User: How does this antibody Fv sit on its target, a LACTB2 winged helix domain-containing protein from Nanoarchaeota?

Target: MVARPSPVKDALKNKLAKGVAENELNNVIESVAKEVGKQPRVIKALFSRYLKAGLIKKEGNRYIWSQ

Starting design: VH: QVQLVQSGGGLVQPGGSLRVSCAASGFTFSSYYMDWVRQAPGKGFEWVGRSRGKANNYTTEYAASVRGRFTISRHTSEDLLYLELNTVKTEDTAVYFCARLNLSDDSNGDNGDGLDIWGQGTMVTVSS VL: DIQMTQSPSSVSASVGDRVIITCRASQGILYGPAWYQQKPGRAPRLLIYDTDILQSGVPSRFSGRGSGTEFTLTINSLQPEDFATYYCQQDFLLPLTFGGGTKVEIK

Predicted complex (target, then binder):
Amino acid sequence: MVARPSPVKDALKNKLAKGVAENELNNVIESVAKEVGKQPRVIKALFSRYLKAGLIKKEGNRYIWSQ
Amino acid sequence: QVQLVQSGGGLVQPGGSLRVSCAASGFTFSSYYMDWVRQAPGKGFEWVGRSRGKANNYTTEYAASVRGRFTISRHTSEDLLYLELNTVKTEDTAVYFCARLNLSDDSNGDNGDGLDIWGQGTMVTVSS
Amino acid sequence: DIQMTQSPSSVSASVGDRVIITCRASQGILYGPAWYQQKPGRAPRLLIYDTDILQSGVPSRFSGRGSGTEFTLTINSLQPEDFATYYCQQDFLLPLTFGGGTKVEIK
């Protein structure tokens, strides 16, 4: 099956490809939650993990996928 | 039983060096991010630094106040976390805690953040 | 850096009282905060993480709430073992930062 163990990761990567303003993060979280069928809290936890790991970077007021 | 047991510490003169140690047991040490946090006598907490887990090659981050002077490292086969304090100053006097960040590599995101396991603390006194 | 401003710095209360502690972040945090209890000479104990999730083994009289920049820890019906200092903490962006603490004392 092509669906991989990180569908949240793929969705966040797509949403953050060109960067997202800080005030739009909640909208992105909700959108990803609906897309992958998970609770928004799960998306927030994974967002935090990717930020702590350096896969998501903060540049000014924007968050961007760095890989 | 998940625990962190600290050792080392003591008195050191300004400009000196000291190593404090933190022994982990009851969990997969290599998978967890590990932090050092300090508390000066009668004060609140200051974050010192973080060692990421094995999936991130144990890379480290430091507070600006200690960057370049302190080094965080691991002895992975012995499940030990180290903090090396170099070129110490009197303002480094504090109780140093090691703590586990409750963050797993689980793709579900079921676990929250938070420093969920703490060592008992190790006093470091920097005095002439 | 995200500053966490905690209030009040101390509160005098009686057993059975409801105690509310407030923590304000200098910018919005998407994730967090955590709350800790510390007794003198001891390591802190995690009470609540991700704003409102109770850590295993923590009594249900502790609760958290908030969003954005404003967060609270509530102790419903204060017990003798709850006299301690409480800290909020964010780990949304490095460096980790803690509130200045709230000492809960016997009135």
């Amino acid at each position: 099956m092509v669906a991989r163990p990180s569908p949240v990761k793929d969705a966040l990567k797509n949403k953050l490809a060109k960067g997202v303003a800080e005030n739009e993060l909640n909208n992105v979280i909700e959108s990803v939650a609906k897309e992958v069928g998970k609770q928004p809290r799960v998306i927030k936890a994974l967002f935090s993990r990717y930020l702590k790991a350096g896969l998501i970077k903060k540049e000014g007021n924007r968050y961007i996928w760095s890989q | 039983q998940v625990q962190l047991v600290q050792s080392g510490g003591g008195l050191v003169q300004p400009g000196g060096s000291l190593r404090v140690s933190c022994a982990a047991s009851g969990f997969t040490f290599s998978s967890y991010y590990m932090d050092w946090v300090r508390q000066a006598p009668g004060k609140g907490f200051e974050w010192v630094g973080r060692s990421r887990g094995k999936a991130n090659n144990y890379t480290t981050e430091y507070a600006a106040s200690v960057r370049g002077r302190f080094t965080i490292s691991r002895h992975t086969s012995e499940d030990l976390l180290y903090l090396e304090l170099n070129t110490v100053k009197t303002e480094d006097t504090a109780v140093y805690f090691c703590a586990r960040l409750n963050l797993s590599d689980d793709s579900n995101g079921d676990n929250g953040d938070g420093l969920d396991i703490w060592g008992q603390g190790t006093m470091v006194t920097v005095s002439s | 850096d995200i500053q966490m401003t905690q209030s009040p710095s101390s509160v005098s209360a009686s057993v059975g009282d409801r105690v509310i502690i407030t923590c304000r972040a200098s910018q919005g945090i998407l994730y967090g905060p955590a709350w800790y209890q510390q007794k003198p000479g001891r390591a802190p104990r995690l009470l609540i993480y991700d704003t409102d999730i109770l850590q295993s083994g923590v009594p249900s009289r502790f609760s958290g709430r908030g969003s954005g920049t404003e967060f609270t820890l509530t102790i419903n019906s204060l017990q003798p073992e709850d006299f301690a200092t409480y800290y909020c903490q964010q780990d949304f962006l490095l460096p980790l930062t803690f509130g200045g603490g709230t000492k809960v004392e016997i009135k």

Expert: It lies mainly along a basic, helical surface. Target Lys52 is surrounded by heavy Tyr33, Leu101 and Asp113 and light Asp91, while light Asp50 and Asp52 pair with target Arg41. Light Leu30 rests against target Ile29, Lys44 and Phe47.

Numbering runs sequentially along each chain. Antibody residues are marked heavy or light, and unmarked ones are the target's. Every structure and effect here comes from computation, with nothing measured. The best design so far is the template, beginning with this one.

User: Imagine a design differing from the template only by heavy L103T, G109D and D113N. How does its affinity compare?

Expert: Predicted affinity is comparable, so the template stays. Heavy Asn113 gives up the salt bridge to Lys52, and heavy Thr103 only grazes Arg49, where leucine packs. Heavy Asp109 gains a salt bridge to Lys38, which may help offset those losses.

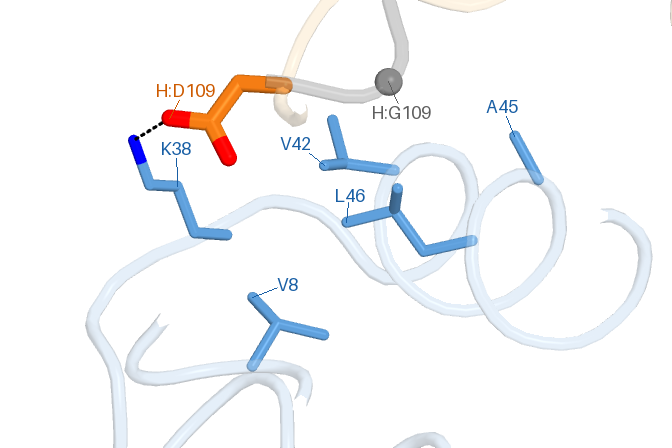
Heavy G109D near Lys38, Val42 and Leu46, with the old side chain gray, the new one orange and target residues blue. Here and below, any dashes link polar atoms that lie close in one sampled model; the text follows the consensus of the predictions, so the two can differ.

User: Do heavy S104R with light L30N and F92I do anything to binding?

Expert: Yes, they greatly weaken predicted binding, leaving no reliable pose. In the template, light Leu30 covers Ile29 and Phe47, and light Phe92 meets Leu51 and Tyr63. Losing that nonpolar cover could hurt, as could bringing heavy Arg104 near Arg49.

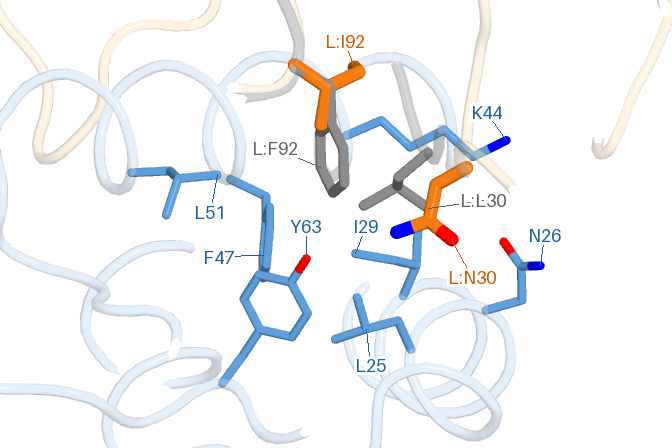
Light L30N and F92I overlaid on the template's pose, near Ile29, Phe47, Leu51 and Tyr63.

User: What is your best estimate for heavy L103D, S107Q and G109Q?

Expert: They weaken binding severely, by this estimate, and the pose is uncertain. Aspartate might seem suited to Arg49, but it removes heavy Leu103's packing there. Both glutamines also add bulk where small residues skim the target, so the cause is unresolved.

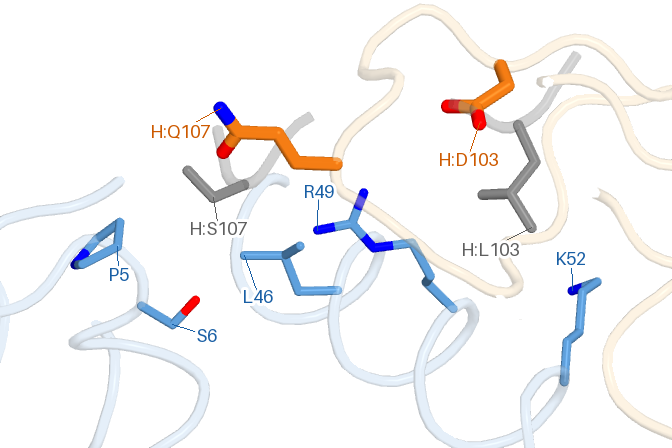
Heavy S107Q and L103D superimposed on the template's pose, beside Leu46, Arg49 and Lys52.

User: Can heavy D113Y be regarded as beneficial?

Expert: No, it is predicted to be highly detrimental, with no dependable placement. The salt bridge to Lys52 cannot form, but the design with heavy Asn113 also lacks it and holds level. The ring's bulk may therefore be the larger problem.

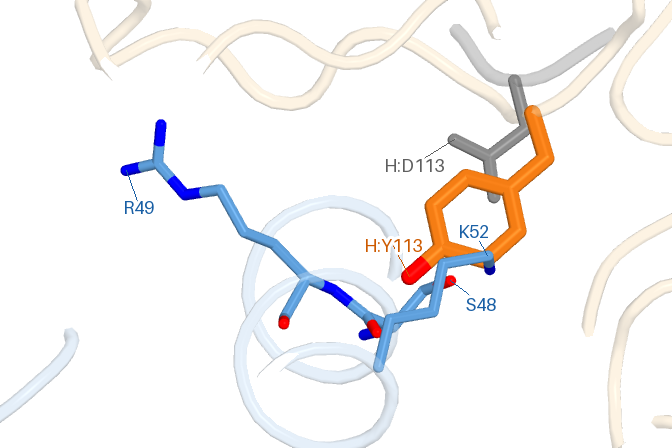
Heavy D113Y laid over the template's pose, with Ser48, Arg49 and Lys52.

User: Suppose the template takes heavy S104D with light L30V and L93F. How does affinity compare?

Expert: Predicted affinity is far lower, and no clear pose emerges. Valine may not reach Ile29 and Phe47 as light Leu30 does, and a ring may fit poorly where light Leu93 meets Lys58. The acid near Arg49 cannot be judged separately.

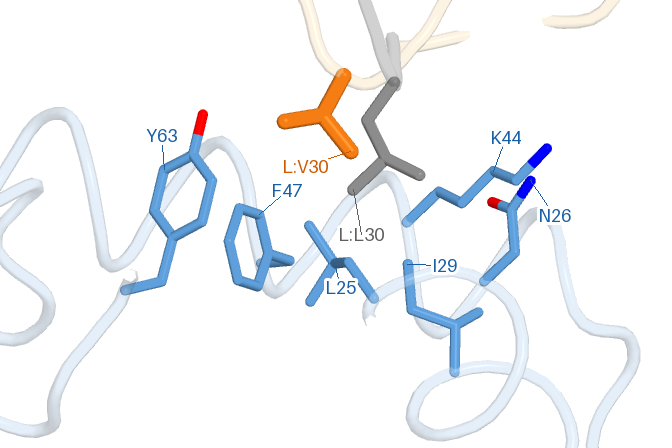
Light L30V among Leu25, Ile29, Lys44 and Phe47.

User: Do light L30A, D50N and I53A affect binding?

Expert: Yes, modelled binding drops sharply, without a trustworthy pose. The alanines trim side chains that pack against Phe47 and Arg41, and light Asn50 lacks the charge for a salt bridge to Arg41. Any of these losses could contribute.

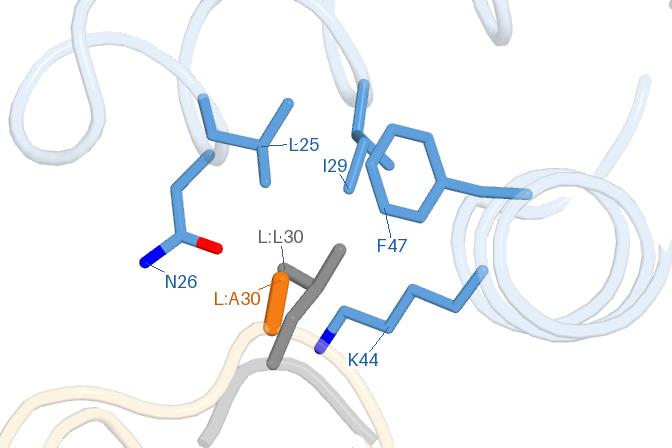
Light L30A facing Ile29, Lys44 and Phe47.

User: By your estimate, does light L93W strengthen, weaken or preserve binding?

Expert: It weakens predicted binding greatly, and the antibody finds no settled position. Light Leu93 packs on Lys58, in a target strand. This lone replacement suggests that a large ring fits badly there, consistent with the design containing light Phe93.

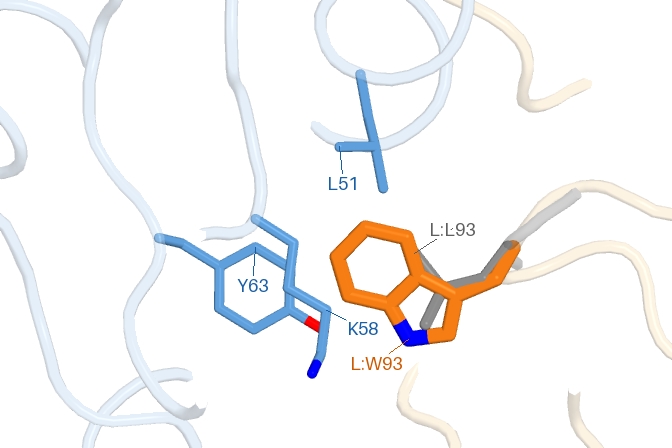
Light L93W placed on the template's pose, near Leu51, Lys58 and Tyr63.

User: Is heavy N108S beneficial for engaging the target?

Expert: Yes, it is predicted to be, and this design becomes the template. Both side chains merely brush Leu46, so direct contact doesn't explain the gain. Light Asp50 adds a backbone hydrogen bond with Arg41, perhaps reflecting slightly different seating.

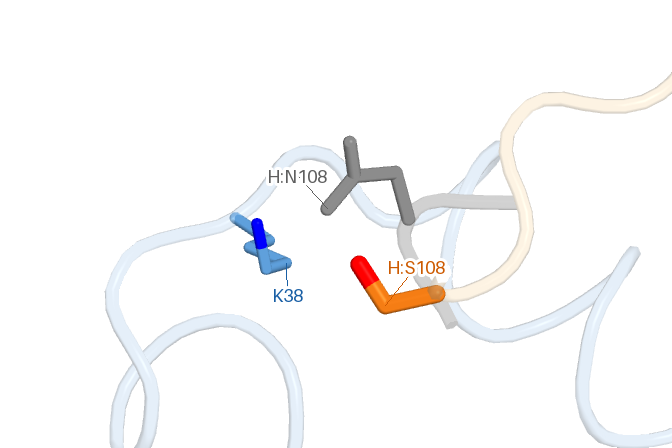
Heavy N108S shown with Lys38.

User: Picture heavy L103N and G109L with light L30Y. Where does affinity land?

Expert: Far below the template's, as predicted. Heavy Leu109 packs on Leu46, but heavy Asn103 loses leucine's hold on Arg49 and Lys52. Light Tyr30 contacts Leu25 and hydrogen bonds to Glu22, abandoning Ile29, Lys44 and Phe47. The new contacts apparently cannot replace the old.

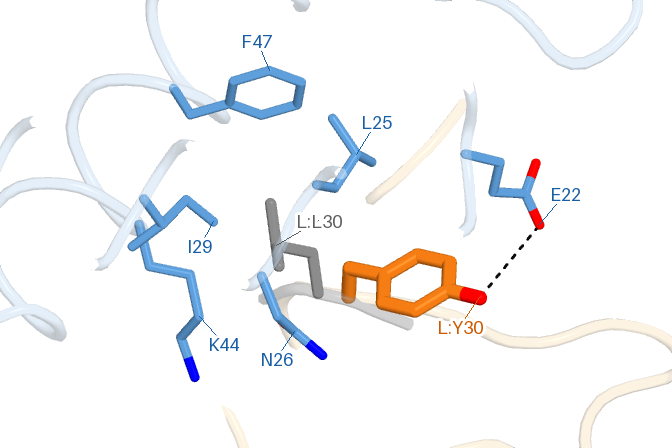
Light L30Y with Glu22, Leu25, Ile29 and Phe47.

User: Do heavy G109P and D113E with light I29F change binding?

Expert: Yes, they strengthen predicted binding, giving a new template. Heavy Pro109 packs on Leu46, which glycine only skims. Heavy Glu113 keeps the Lys52 salt bridge and, being longer, also packs on that lysine and hydrogen bonds to Ser48. Heavy Ser108 gains a backbone hydrogen bond with Arg49. Light position 29 makes no stable contact either way, and no single replacement can take the credit.

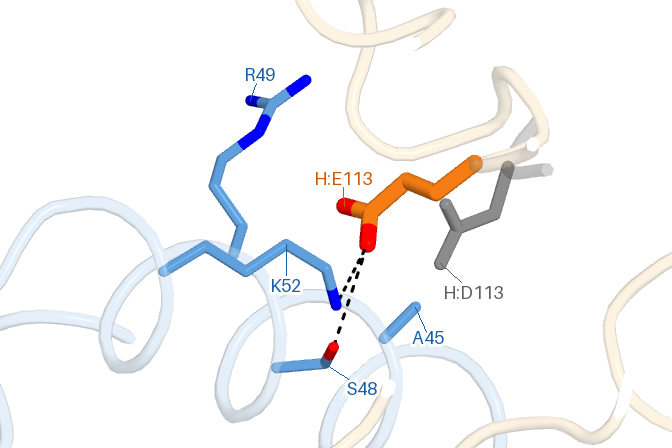
Heavy D113E beside Ser48, Arg49 and Lys52.

User: How would you estimate heavy L101S with light L30V and I53Y?

Expert: They weaken binding heavily, by this estimate, and leave the pose undetermined. Serine shrinks heavy Leu101's surface against Lys52, valine shortens light Leu30, and tyrosine enlarges light Ile53 beside Arg41. Each could disturb existing packing.

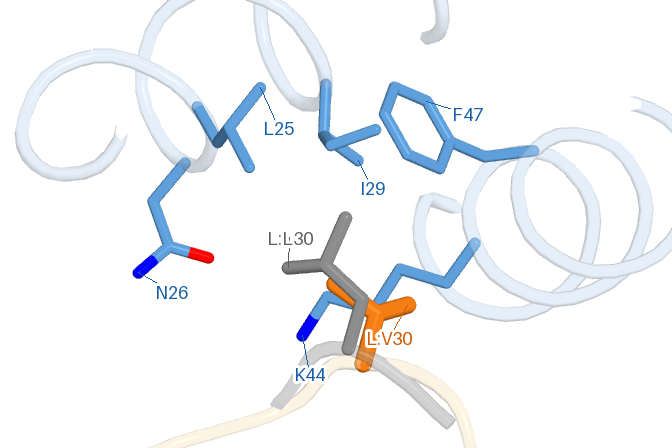
Light L30V overlaid on the template's pose, near Leu25, Ile29 and Phe47.

User: Can light L30Q, F92Y and L93Y be considered beneficial?

Expert: No, the prediction is strongly detrimental, with no credible pose. All add polar groups to side chains that serve as packing: light Leu30 on Ile29, light Phe92 on Phe47, Ser48 and Leu51, and light Leu93 on Lys58. Burying those groups may be costly, and light position 93 again receives a ring.

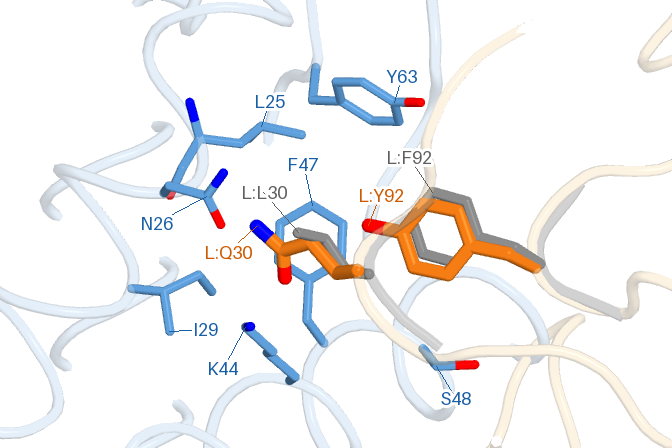
Light L30Q and F92Y set on the template's pose, around Ile29, Phe47, Ser48 and Tyr63.

User: Imagine only light Y31L differs from the template. How does affinity compare?

Expert: Predicted affinity is higher, and the replacement carries forward. Tyrosine touches Ala45 and Ser48, whereas leucine keeps only Ser48. Light Asp91 regains packing on Lys52 and light Phe92 on Tyr63, though heavy Glu113 loses its Ser48 hydrogen bond. The smaller side chain may let its neighbors settle closer.

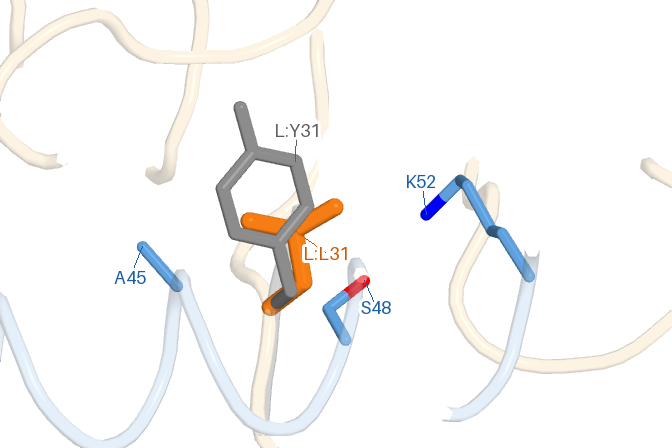
Light Y31L next to Ala45, Ser48 and Lys52.

User: Does heavy S108P do anything to binding?

Expert: Yes, it weakens predicted binding, so serine stays. The backbone hydrogen bond with Arg49 persists, and the contacts don't account for the decline. Proline may constrain the loop unfavorably.

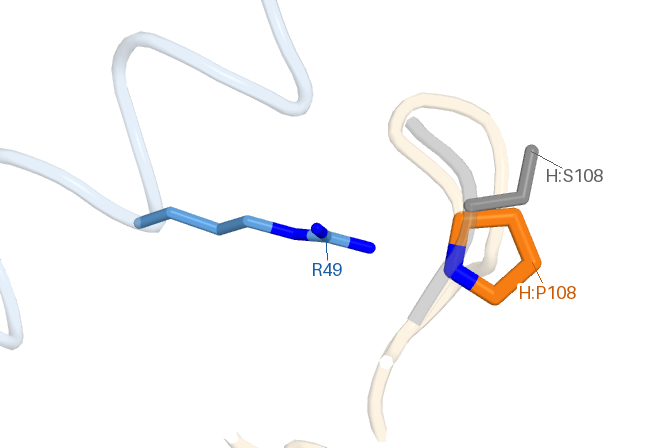
Heavy S108P alongside Arg49.

User: What is your estimate for heavy N56Q and G112F with light L96S?

Expert: They strengthen binding, by this estimate, and all enter the template. Heavy Phe112 packs on Arg41 and Ala45, where glycine makes no lasting contact, and heavy Gln56 rests on Ala53, which asparagine only grazes. Light position 96 has no stable contact before or after. Heavy Glu113 recovers its Ser48 hydrogen bond, while heavy Arg50 sits near the like-charged Lys52. Added packing plausibly helps, though the contributions are inseparable.

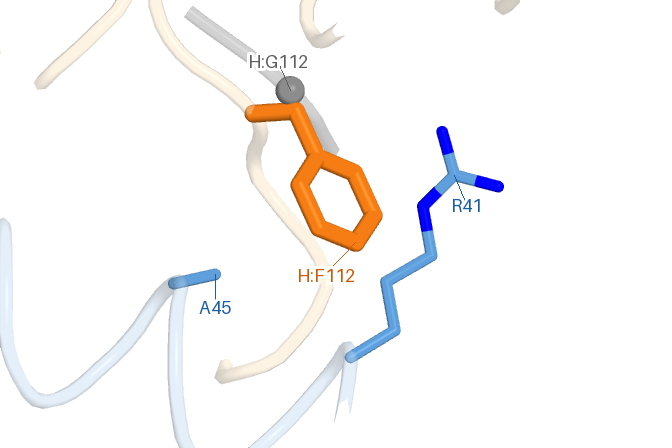
Heavy G112F with Arg41 and Ala45.

User: Can heavy Y33I be regarded as beneficial?

Expert: No, it is predicted to be very detrimental. Tyrosine packs against Lys52, while isoleucine hardly reaches it. The broad ring probably supports the lysine's long side chain in a way a shorter, branched residue cannot.

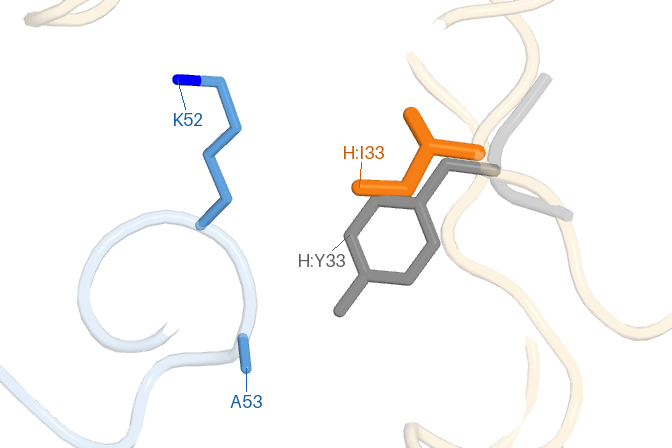
Heavy Y33I near Lys52 and Ala53.

User: Which design is best overall, and what does this target want?

Expert: The best carries heavy N56Q, N108S, G109P, G112F and D113E with light I29F, Y31L and L96S. It is predicted to bind far better than the start, with a confidently modelled interface.

Final design: VH: QVQLVQSGGGLVQPGGSLRVSCAASGFTFSSYYMDWVRQAPGKGFEWVGRSRGKAQNYTTEYAASVRGRFTISRHTSEDLLYLELNTVKTEDTAVYFCARLNLSDDSSPDNFEGLDIWGQGTMVTVSS VL: DIQMTQSPSSVSASVGDRVIITCRASQGFLLGPAWYQQKPGRAPRLLIYDTDILQSGVPSRFSGRGSGTEFTLTINSLQPEDFATYYCQQDFLLPSTFGGGTKVEIK

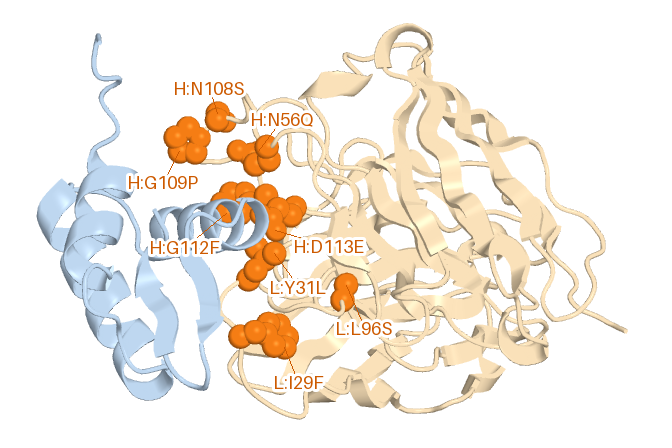
The whole final complex, with the target pale blue, the antibody pale orange and side chains that differ from the start as orange spheres.

The predictions favor enclosing Lys52 with a ring at heavy 33, leucines at heavy 101 and 103, and an acid at heavy 113, glutamate in the best design. Arg41 is met by light Asp50, Asp52 and Ile53 and heavy Phe112, so both basic residues receive nonpolar packing as well as opposite charge. Near Arg49 and Leu46, the favored loop has heavy Ser108 and Pro109.

On the light chain, they favor leucine at 31 and keeping Leu30, Phe92 and Leu93. Every design replacing light Leu30 or Phe92 fares much worse, although neither is ever changed alone. The clearest things to avoid are tyrosine at heavy 113, tryptophan at light 93, isoleucine at heavy 33 and proline at heavy 108.